The starting design is a 93-residue helical minibinder, set against a DUF5666 domain-containing protein from unclassified Betaproteobacteria.

Target sequence: MKNLCAGFFAGALLFASAAVDAQTATRVRGTVSAFDGNVLSVKARDGNDVAVHVGDKTVIVFTQPIAIGDIRPGDFLGITSSKGADGTLTAFEVRRFPKPLNPGHRPFDGRDDQTMTNATVAAVVQGTKGRELTLTYNGSSQKILVPQGASISMLVPGERSQLVPGAIVNLTAAPDADGKLTARRIQVSKGDGKR

Starting design: FISRHAREYGRDAVKAIFKTGGKDRKKIRKDLKELLEMVAAEELVEEDYSDEEVDDLLDDLISSGKRHRERYGGDEEDFIFTAVDKADRLVSK

Predicted structure:
Amino acid sequence: MKNLCAGFFAGALLFASAAVDAQTATRVRGTVSAFDGNVLSVKARDGNDVAVHVGDKTVIVFTQPIAIGDIRPGDFLGITSSKGADGTLTAFEVRRFPKPLNPGHRPFDGRDDQTMTNATVAAVVQGTKGRELTLTYNGSSQKILVPQGASISMLVPGERSQLVPGAIVNLTAAPDADGKLTARRIQVSKGDGKR
Amino acid sequence: FISRHAREYGRDAVKAIFKTGGKDRKKIRKDLKELLEMVAAEELVEEDYSDEEVDDLLDDLISSGKRHRERYGGDEEDFIFTAVDKADRLVSK
Repeated sequence: MKNLCAGFFAGALLFASAAVDAQTATRVRGTVSAFDGNVLSVKARDGNDVAVHVGDKTVIVFTQPIAIGDIRPGDFLGITSSKGADGTLTAFEVRRFPKPLNPGHRPFDGRDDQTMTNATVAAVVQGTKGRELTLTYNGSSQKILVPQGASISMLVPGERSQLVPGAIVNLTAAPDADGKLTARRIQVSKGDGKR
Repeated sequence: FISRHAREYGRDAVKAIFKTGGKDRKKIRKDLKELLEMVAAEELVEEDYSDEEVDDLLDDLISSGKRHRERYGGDEEDFIFTAVDKADRLVSK
């Protein structure tokens, strides 16, 4: 027998808190290598192979490409852009949302040369370098050039059948009650995209 | 990636928690609501949570963020991920 009784005093005062954070989510990003209907195999961007279970409660969302011609006045967009030396904003990713959310214009990814703009399309003008959008948010406006190379999409409900080899996934997963890494949310796009 | 939008709103909330130790509750709550709106949009669900549920999440996020900062020295990226996950749990309940 040891003098463990003193340690029990301190331990008893600290019991309640440790278990609450056991289910911290893990981000997995990469390319699907296989899916057997239960276990999704992902070649992660960091070089590691990761296996995650896809359960009945896993939310799947598909990134549906849309054409720039589908963008119309009144649409609400989330746009990430590069800012050129002359101040010109050139979009590299455009997401159409079904309704307005968080209108605004802010630096993106902590960089002075990238922006995120959530705004309503006020005008669309076809130009020689692509389409120029005039966007409005909170009583202000911003012009953004959308070149042919920009990624333009909307989110639609996804299906397990879209988790095929070559697909690009960005997912969150956490250990379940059995300790198995289980996906909570999977965003999936076709593998021939530029991401 | 698609999740870049949610991460940026999560970053705002986490930075406010780490910068003020949770003292600027009004700003952190605003940032949290923006995160919840973006997560709901990314999951294609209608927002269906009360002000009380938001306040409960806010309390949890502030306390968890303070513990994370103390335990891990303020590694924002891991806690940003945690904040997005907690918002996801409320949106997906």

All structures and outcomes here are computed, so every statement about binding is a prediction drawn from a modeled interface, with no measurement behind it.

The binder lies across the target's strands and adjoining loops. On helix 1, binder R4 pairs with target E93, H5 rests against target G78 and M116, and E8 and Y9 reach the stretch from target N102 to N118. On helix 2, binder M38 and A41 cover target F97 and L101, while E42 and the loop residue L44 meet target L155. Helix 4 adds salt bridges to target arginines. Each variant is compared with the working design, the best one up to that point.

## Lysine at 42

What does E42K do to the starting design? It is predicted to be strongly deleterious.

Binder E42, on helix 2, lies against target L155. With lysine there, the model cannot place the binder reliably, so there are no new contacts to inspect. Target R95 is nearby, which suggests that a positive side chain is unwelcome where a negative one used to sit. The starting design stays.

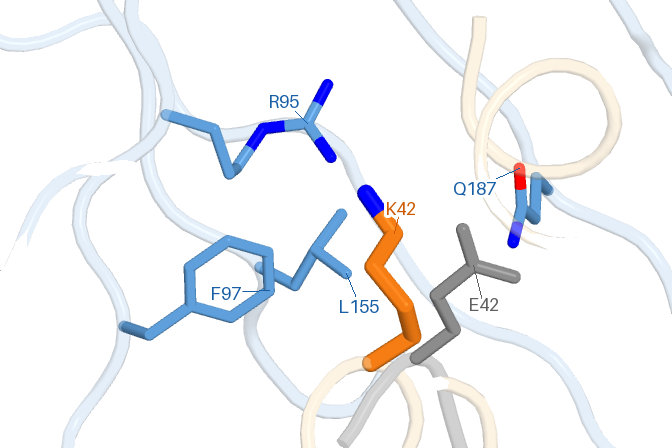
E42K laid onto the earlier design's pose near target R95, F97, L155 and Q187, with the old side chain gray, the new one orange and target residues blue. Dashes in these pictures mark polar contacts in a single prediction; the description keeps to bonds found in a majority of the models.

## Positions 8, 9 and 67

How does E8K+Y9Q+R67N fare? This variant is far less likely to bind, by the model.

On helix 1, binder E8 touches target F108 and M116, close to the like-charged D109. Binder Y9 lies against target N102, R106 and M116 and hydrogen-bonds to N118. Binder R67, on helix 3, has no lasting target contact. The variant has no dependable pose. The helix 1 replacements are the likelier causes, since both alter interface residues, but their effects cannot be separated. None is kept.

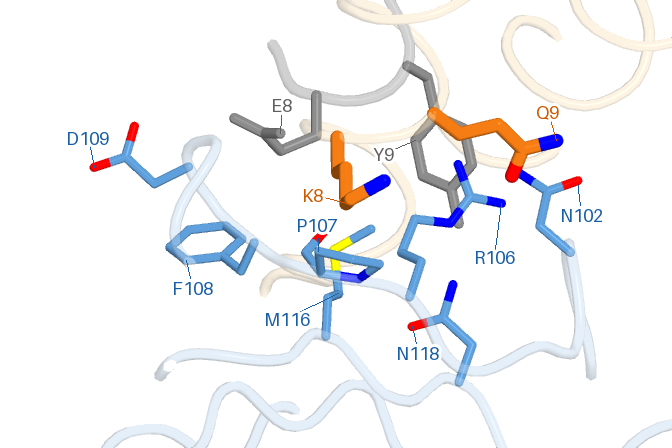
Y9Q and E8K laid onto the earlier design's pose, with target N102, R106, F108, D109, M116 and N118.

## Phenylalanine at 5

What follows from H5F? The replacement is predicted to boost binding.

Binder H5, on helix 1, touches target G78 and M116. Phenylalanine keeps those partners and also reaches target I79, T80, E93 and R95. Nearby, binder R4 gains contact with target T80 and F92, and binder Y9 gains a hydrogen bond to target N102. Glycine leaves room on a strand's surface, and the larger, less polar ring probably fills that room better. H5F enters the working design.

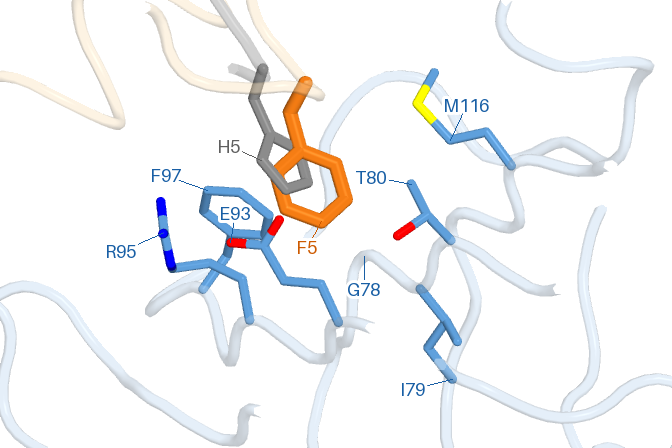
H5F with target G78, I79, T80, E93, R95, F97 and M116.

## Histidine at 1

What happens with F1H? Binding is predicted to diminish sharply.

In the working design, the binder's terminal F1 leans on target R29, and its backbone hydrogen-bonds to target N170. With histidine, no trustworthy pose emerges. A backbone bond needs no particular side chain, and these contacts do not explain so large a loss. F1 stays in the working design.

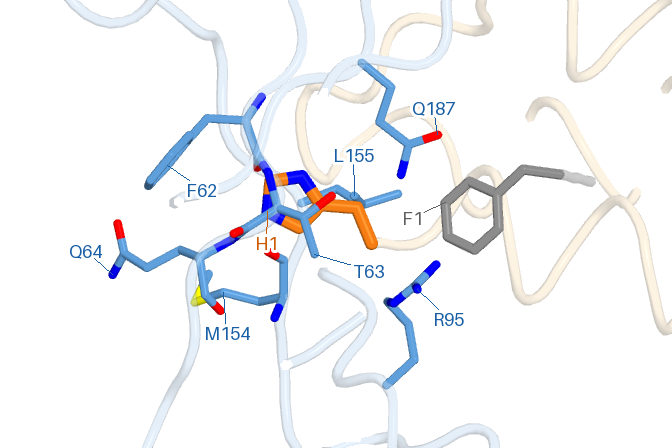
F1H laid onto the earlier design's pose, with target F62, T63, Q64, R95, M154, L155 and Q187.

## Phenylalanine at 42

How does E42F compare? It is predicted to bind much worse.

Binder E42 now forms a salt bridge with target R95 as well as touching L155. Phenylalanine lies against target F97 and L155 but cannot make the bridge. The binder shifts, and the contacts that R4 and Y9 gained with H5F disappear. Hydrophobic contact apparently does not compensate for the missing charge pair, and E42 is retained.

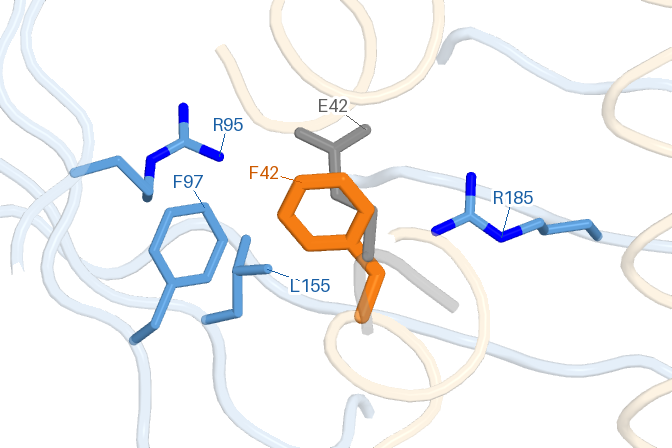
E42F with target R95, F97, L155 and R185.

## Positions 4, 7 and 92

What is the effect of R4E+R7Y+S92A? The combination is predicted to be neutral.

Binder R4 pairs with target E93 and lies along T80, F92 and F108. In a shifted pose, E4 instead pairs with target R27 and hydrogen-bonds to N170. Binder R7 on helix 1 and S92 on helix 4 only graze the target, and their replacements make no lasting contact. Binder F81 gains target R27, while binder F1 loses target R29. The new contacts seem to offset the lost ones, and the working design is unchanged.

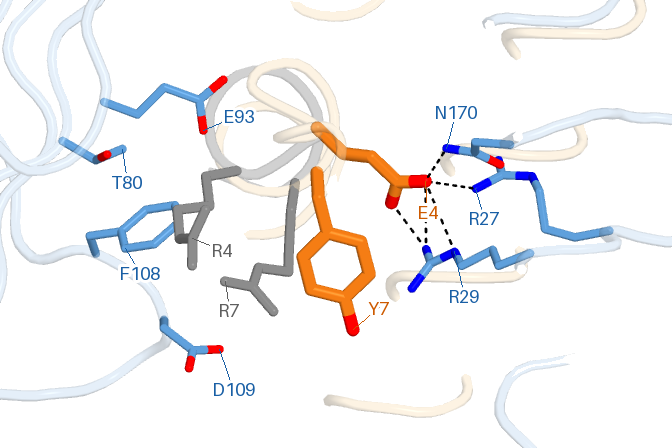
R4E and R7Y with target R27, R29, T80, E93, F108, D109 and N170.

## Positions 1, 12 and 34

What comes of F1H+D12R+E34L? Together the replacements are predicted to be beneficial.

Binder H1 rests on target R45, giving up the contacts of F1 with R29 and N170. On helix 1, D12R trades a salt bridge with target R106 for direct contact between two like-charged arginines. On helix 2, L34 still touches target N102 but loses the backbone hydrogen bond of E34. Elsewhere, the salt bridge to target D109 passes from binder R11 to R7, and binder E42 gains a backbone hydrogen bond with target Q187.

These exchanges do not clearly explain the gain, and no single replacement earns the credit. F1H alone is predicted to be very harmful, so its effect evidently depends on its company. All three are carried forward.

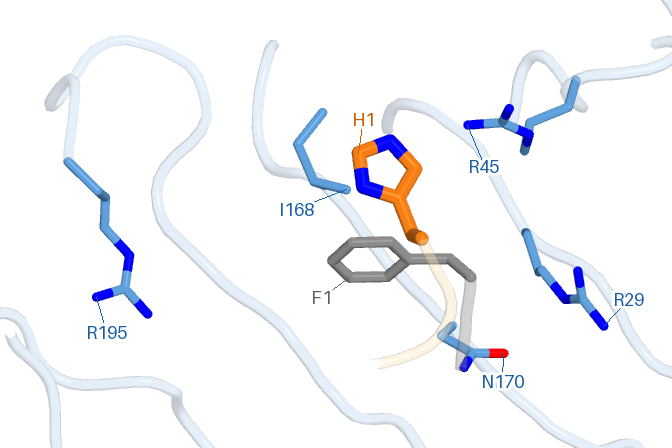
F1H with target R29, R45, I168, N170 and R195.

## Positions 1, 5 and 37

Where does H1E+F5I+E37I leave the design? The model makes it far less likely to bind.

Binder H1 touches target R45, E37 on helix 2 touches target L101, and F5 spreads over the patch around target G78, R95 and M116. The variant cannot be positioned with confidence. Isoleucine may cover that patch poorly compared with a flat ring, although either other replacement could contribute. The set is dropped.

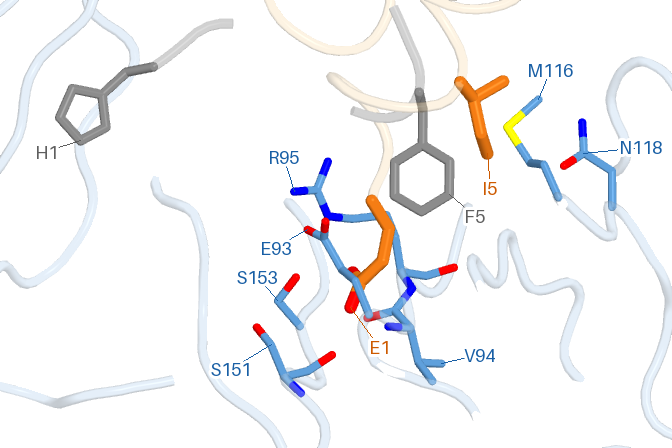
F5I and H1E laid onto the earlier design's pose, with target E93, V94, R95, M116, N118, S151 and S153.

## Lysine at 11

What does R11K change? It is predicted to be harmless, with no clear gain.

Binder R11, on helix 1, lies against target D109. Lysine forms a salt bridge with that aspartate and a hydrogen bond to its backbone. Either long, positive side chain seems to suit the loop, perhaps because exposed polar bonds compete with water and add little. R11 stays.

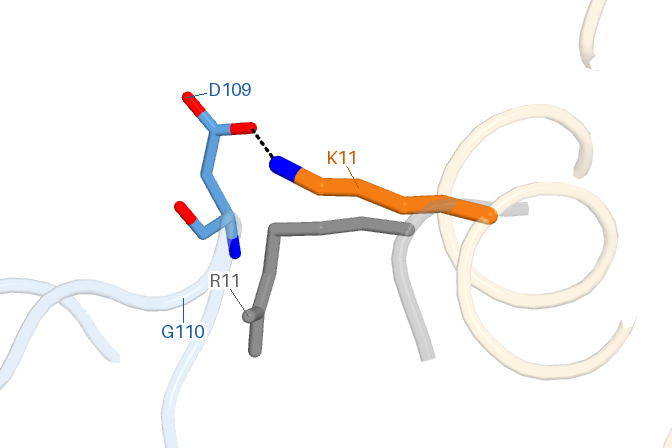
R11K with target D109 and G110.

## Glutamine at 8

How does the design respond to E8Q? The prediction is a steep drop in binding.

Binder E8 lies against target F108 and M116 and hydrogen-bonds to the backbone of D109, despite their shared negative charge. Glutamine removes that repulsion while keeping the size, yet the model finds no settled pose. A carboxylate accepts hydrogen bonds more strongly than an amide, so the backbone bond may outweigh the repulsion. E8 is kept.

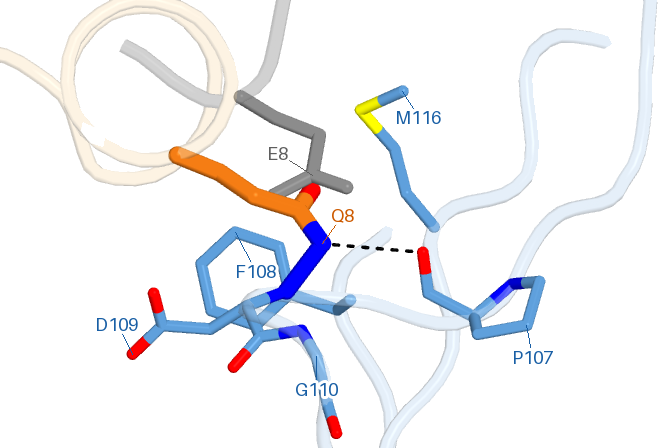
E8Q with target P107, F108, D109, G110 and M116.

## Aspartate at 4

What about R4D? This replacement is predicted to be very harmful.

The salt bridge from binder R4 to target E93 becomes an encounter between like charges. Aspartate still touches target F108 but loses T80 and F92. Farther off, binder E42 loses target F97 and Q187, and binder D88 loses its bridge to target R27. The earlier R4E variant finds other partners in a shifted pose, possibly helped by its longer side chain or accompanying replacements. Aspartate finds none, and R4 remains.

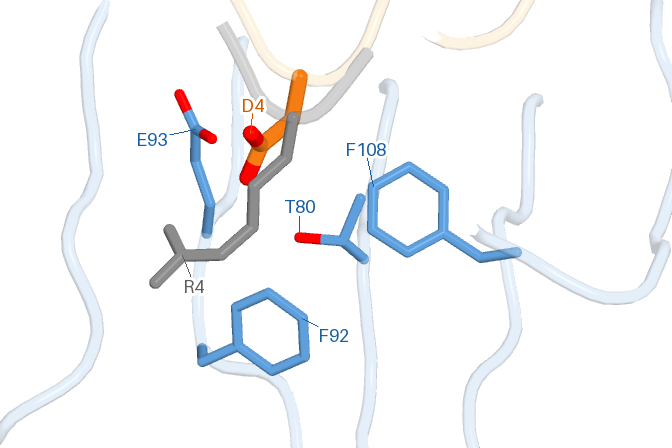
R4D with target T80, F92, E93 and F108.

## Glutamine at 42

What results from E42Q? Much worse binding is predicted.

Binder E42 bridges to target R95, touches F97 and L155, and has a backbone hydrogen bond with Q187. Glutamine has nearly the same shape but no charge, and the variant yields no reliable pose. Together with the lysine and phenylalanine results, this points to the negative charge as the essential feature. E42 stays.

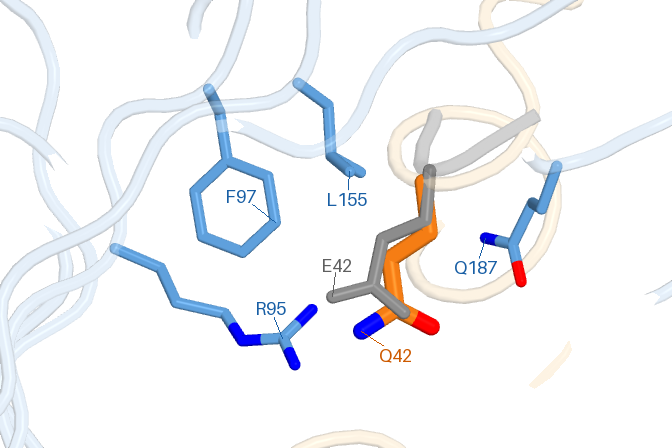
E42Q with target R95, F97, L155 and Q187.

## Glutamine at 37

How does E37Q turn out? It is predicted to diminish binding.

Binder E37 rests against target L101, whereas glutamine only brushes it. The looser fit may account for the loss, though the contacts do not show why so similar a side chain draws back. The working design keeps E37.

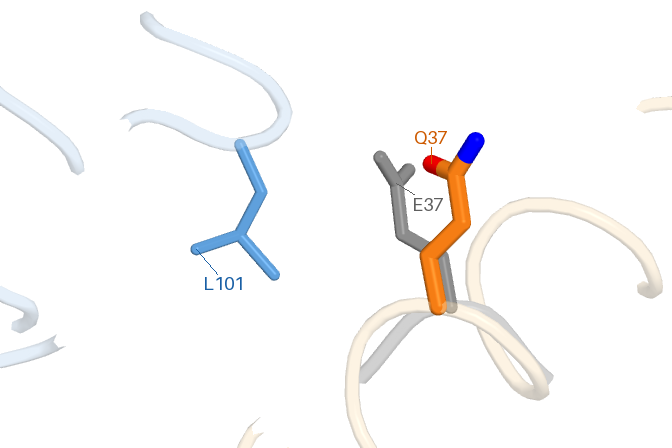
E37Q with target L101.

## Positions 2, 4 and 42

What does I2S+R4Y+E42M bring? The combination is predicted to be severely deleterious.

Binder I2, in the terminal loop, hardly meets target R29, but R4 and E42 form salt bridges with target E93 and R95. Tyrosine and methionine can make neither bridge, and the model gives no credible placement. Losing E42 could be enough, judging by the other variants there, but the blame cannot be divided. None is adopted.

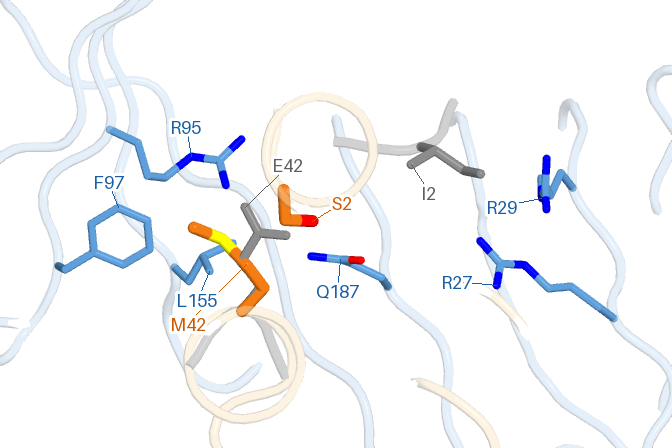
E42M and I2S laid onto the earlier design's pose, with target R27, R29, R95, F97, L155 and Q187.

## Arginine at 8

What is the outcome of E8R? The variant is much less likely to bind, by the model.

Arginine could in principle pair with target D109, but it cannot accept a backbone hydrogen bond as binder E8 can, and it is bulkier beside target F108 and M116. The pose becomes uncertain. As with glutamine, losing the carboxylate is the plausible cause, and E8 stays.

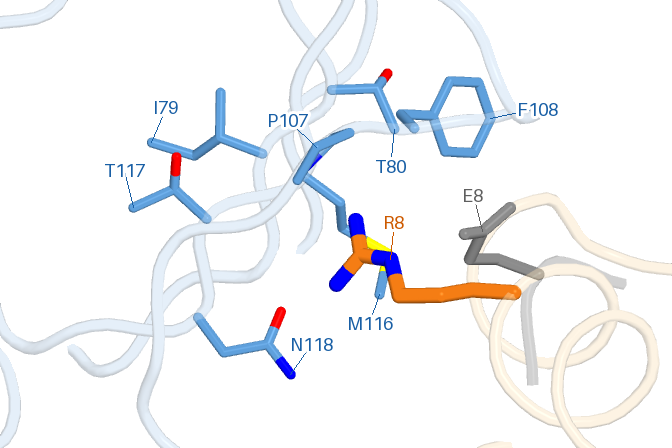
E8R laid onto the earlier design's pose, with target I79, T80, P107, F108, M116, T117 and N118.

## Leucine at 13

What does A13L do? It is predicted to be helpful.

Neither alanine nor leucine at this helix 1 position makes lasting contact with the target. Binder E43 gains a backbone hydrogen bond with target R185, while binder Y9 loses touch with target M116. The effect is presumably indirect, perhaps through leucine adjusting how the binder's helices fit together. A13L joins the working design.

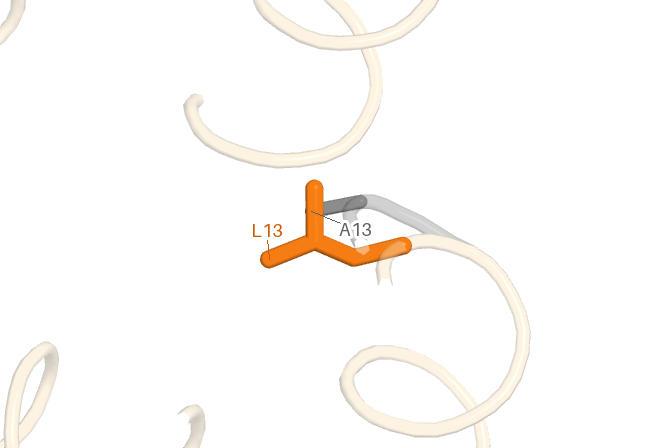
A13L, with no target residue close enough to be drawn.

## What the predictions favor

The best design carries F1H+H5F+D12R+A13L+E34L. It is predicted to bind far better than the starting design, and its interface is modeled with confidence.

Final design: HISRFAREYGRRLVKAIFKTGGKDRKKIRKDLKLLLEMVAAEELVEEDYSDEEVDDLLDDLISSGKRHRERYGGDEEDFIFTAVDKADRLVSK

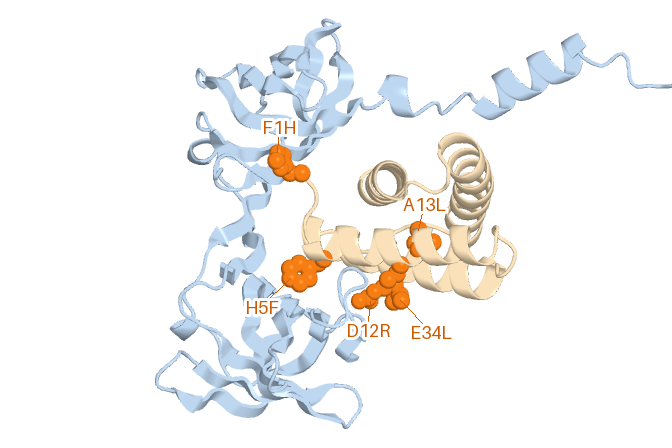
The whole final complex, with the target pale blue, the binder pale orange and side chains that differ from the start shown as orange spheres.

The predictions favor a binder that combines a well-fitted ring with precisely placed charges. On helix 1, they favor phenylalanine at 5 over target G78, I79 and M116, and glutamate at 8 beside the backbone of target D109. Arginine at 4 suits target E93, although a shifted arrangement with glutamate and accompanying replacements does about as well. Position 11 accepts arginine or lysine, and leucine is preferred to alanine at 13.

On helix 2, they favor glutamate at 42 facing target R95 and glutamate at 37 against target L101. Binder Y9, M38, A41 and L44 also line the interface, and D85 and D88 pair with target R29 and R27, but none is tested alone. H1, R12 and L34 are supported only as a set.

The predictions argue against removing the negative charge at binder 8, 37 or 42, even by a swap as mild as glutamine, and against aspartate at 4 or F1H without its companions. Nearby like charges are not, on their own, a reason to replace a residue on this target.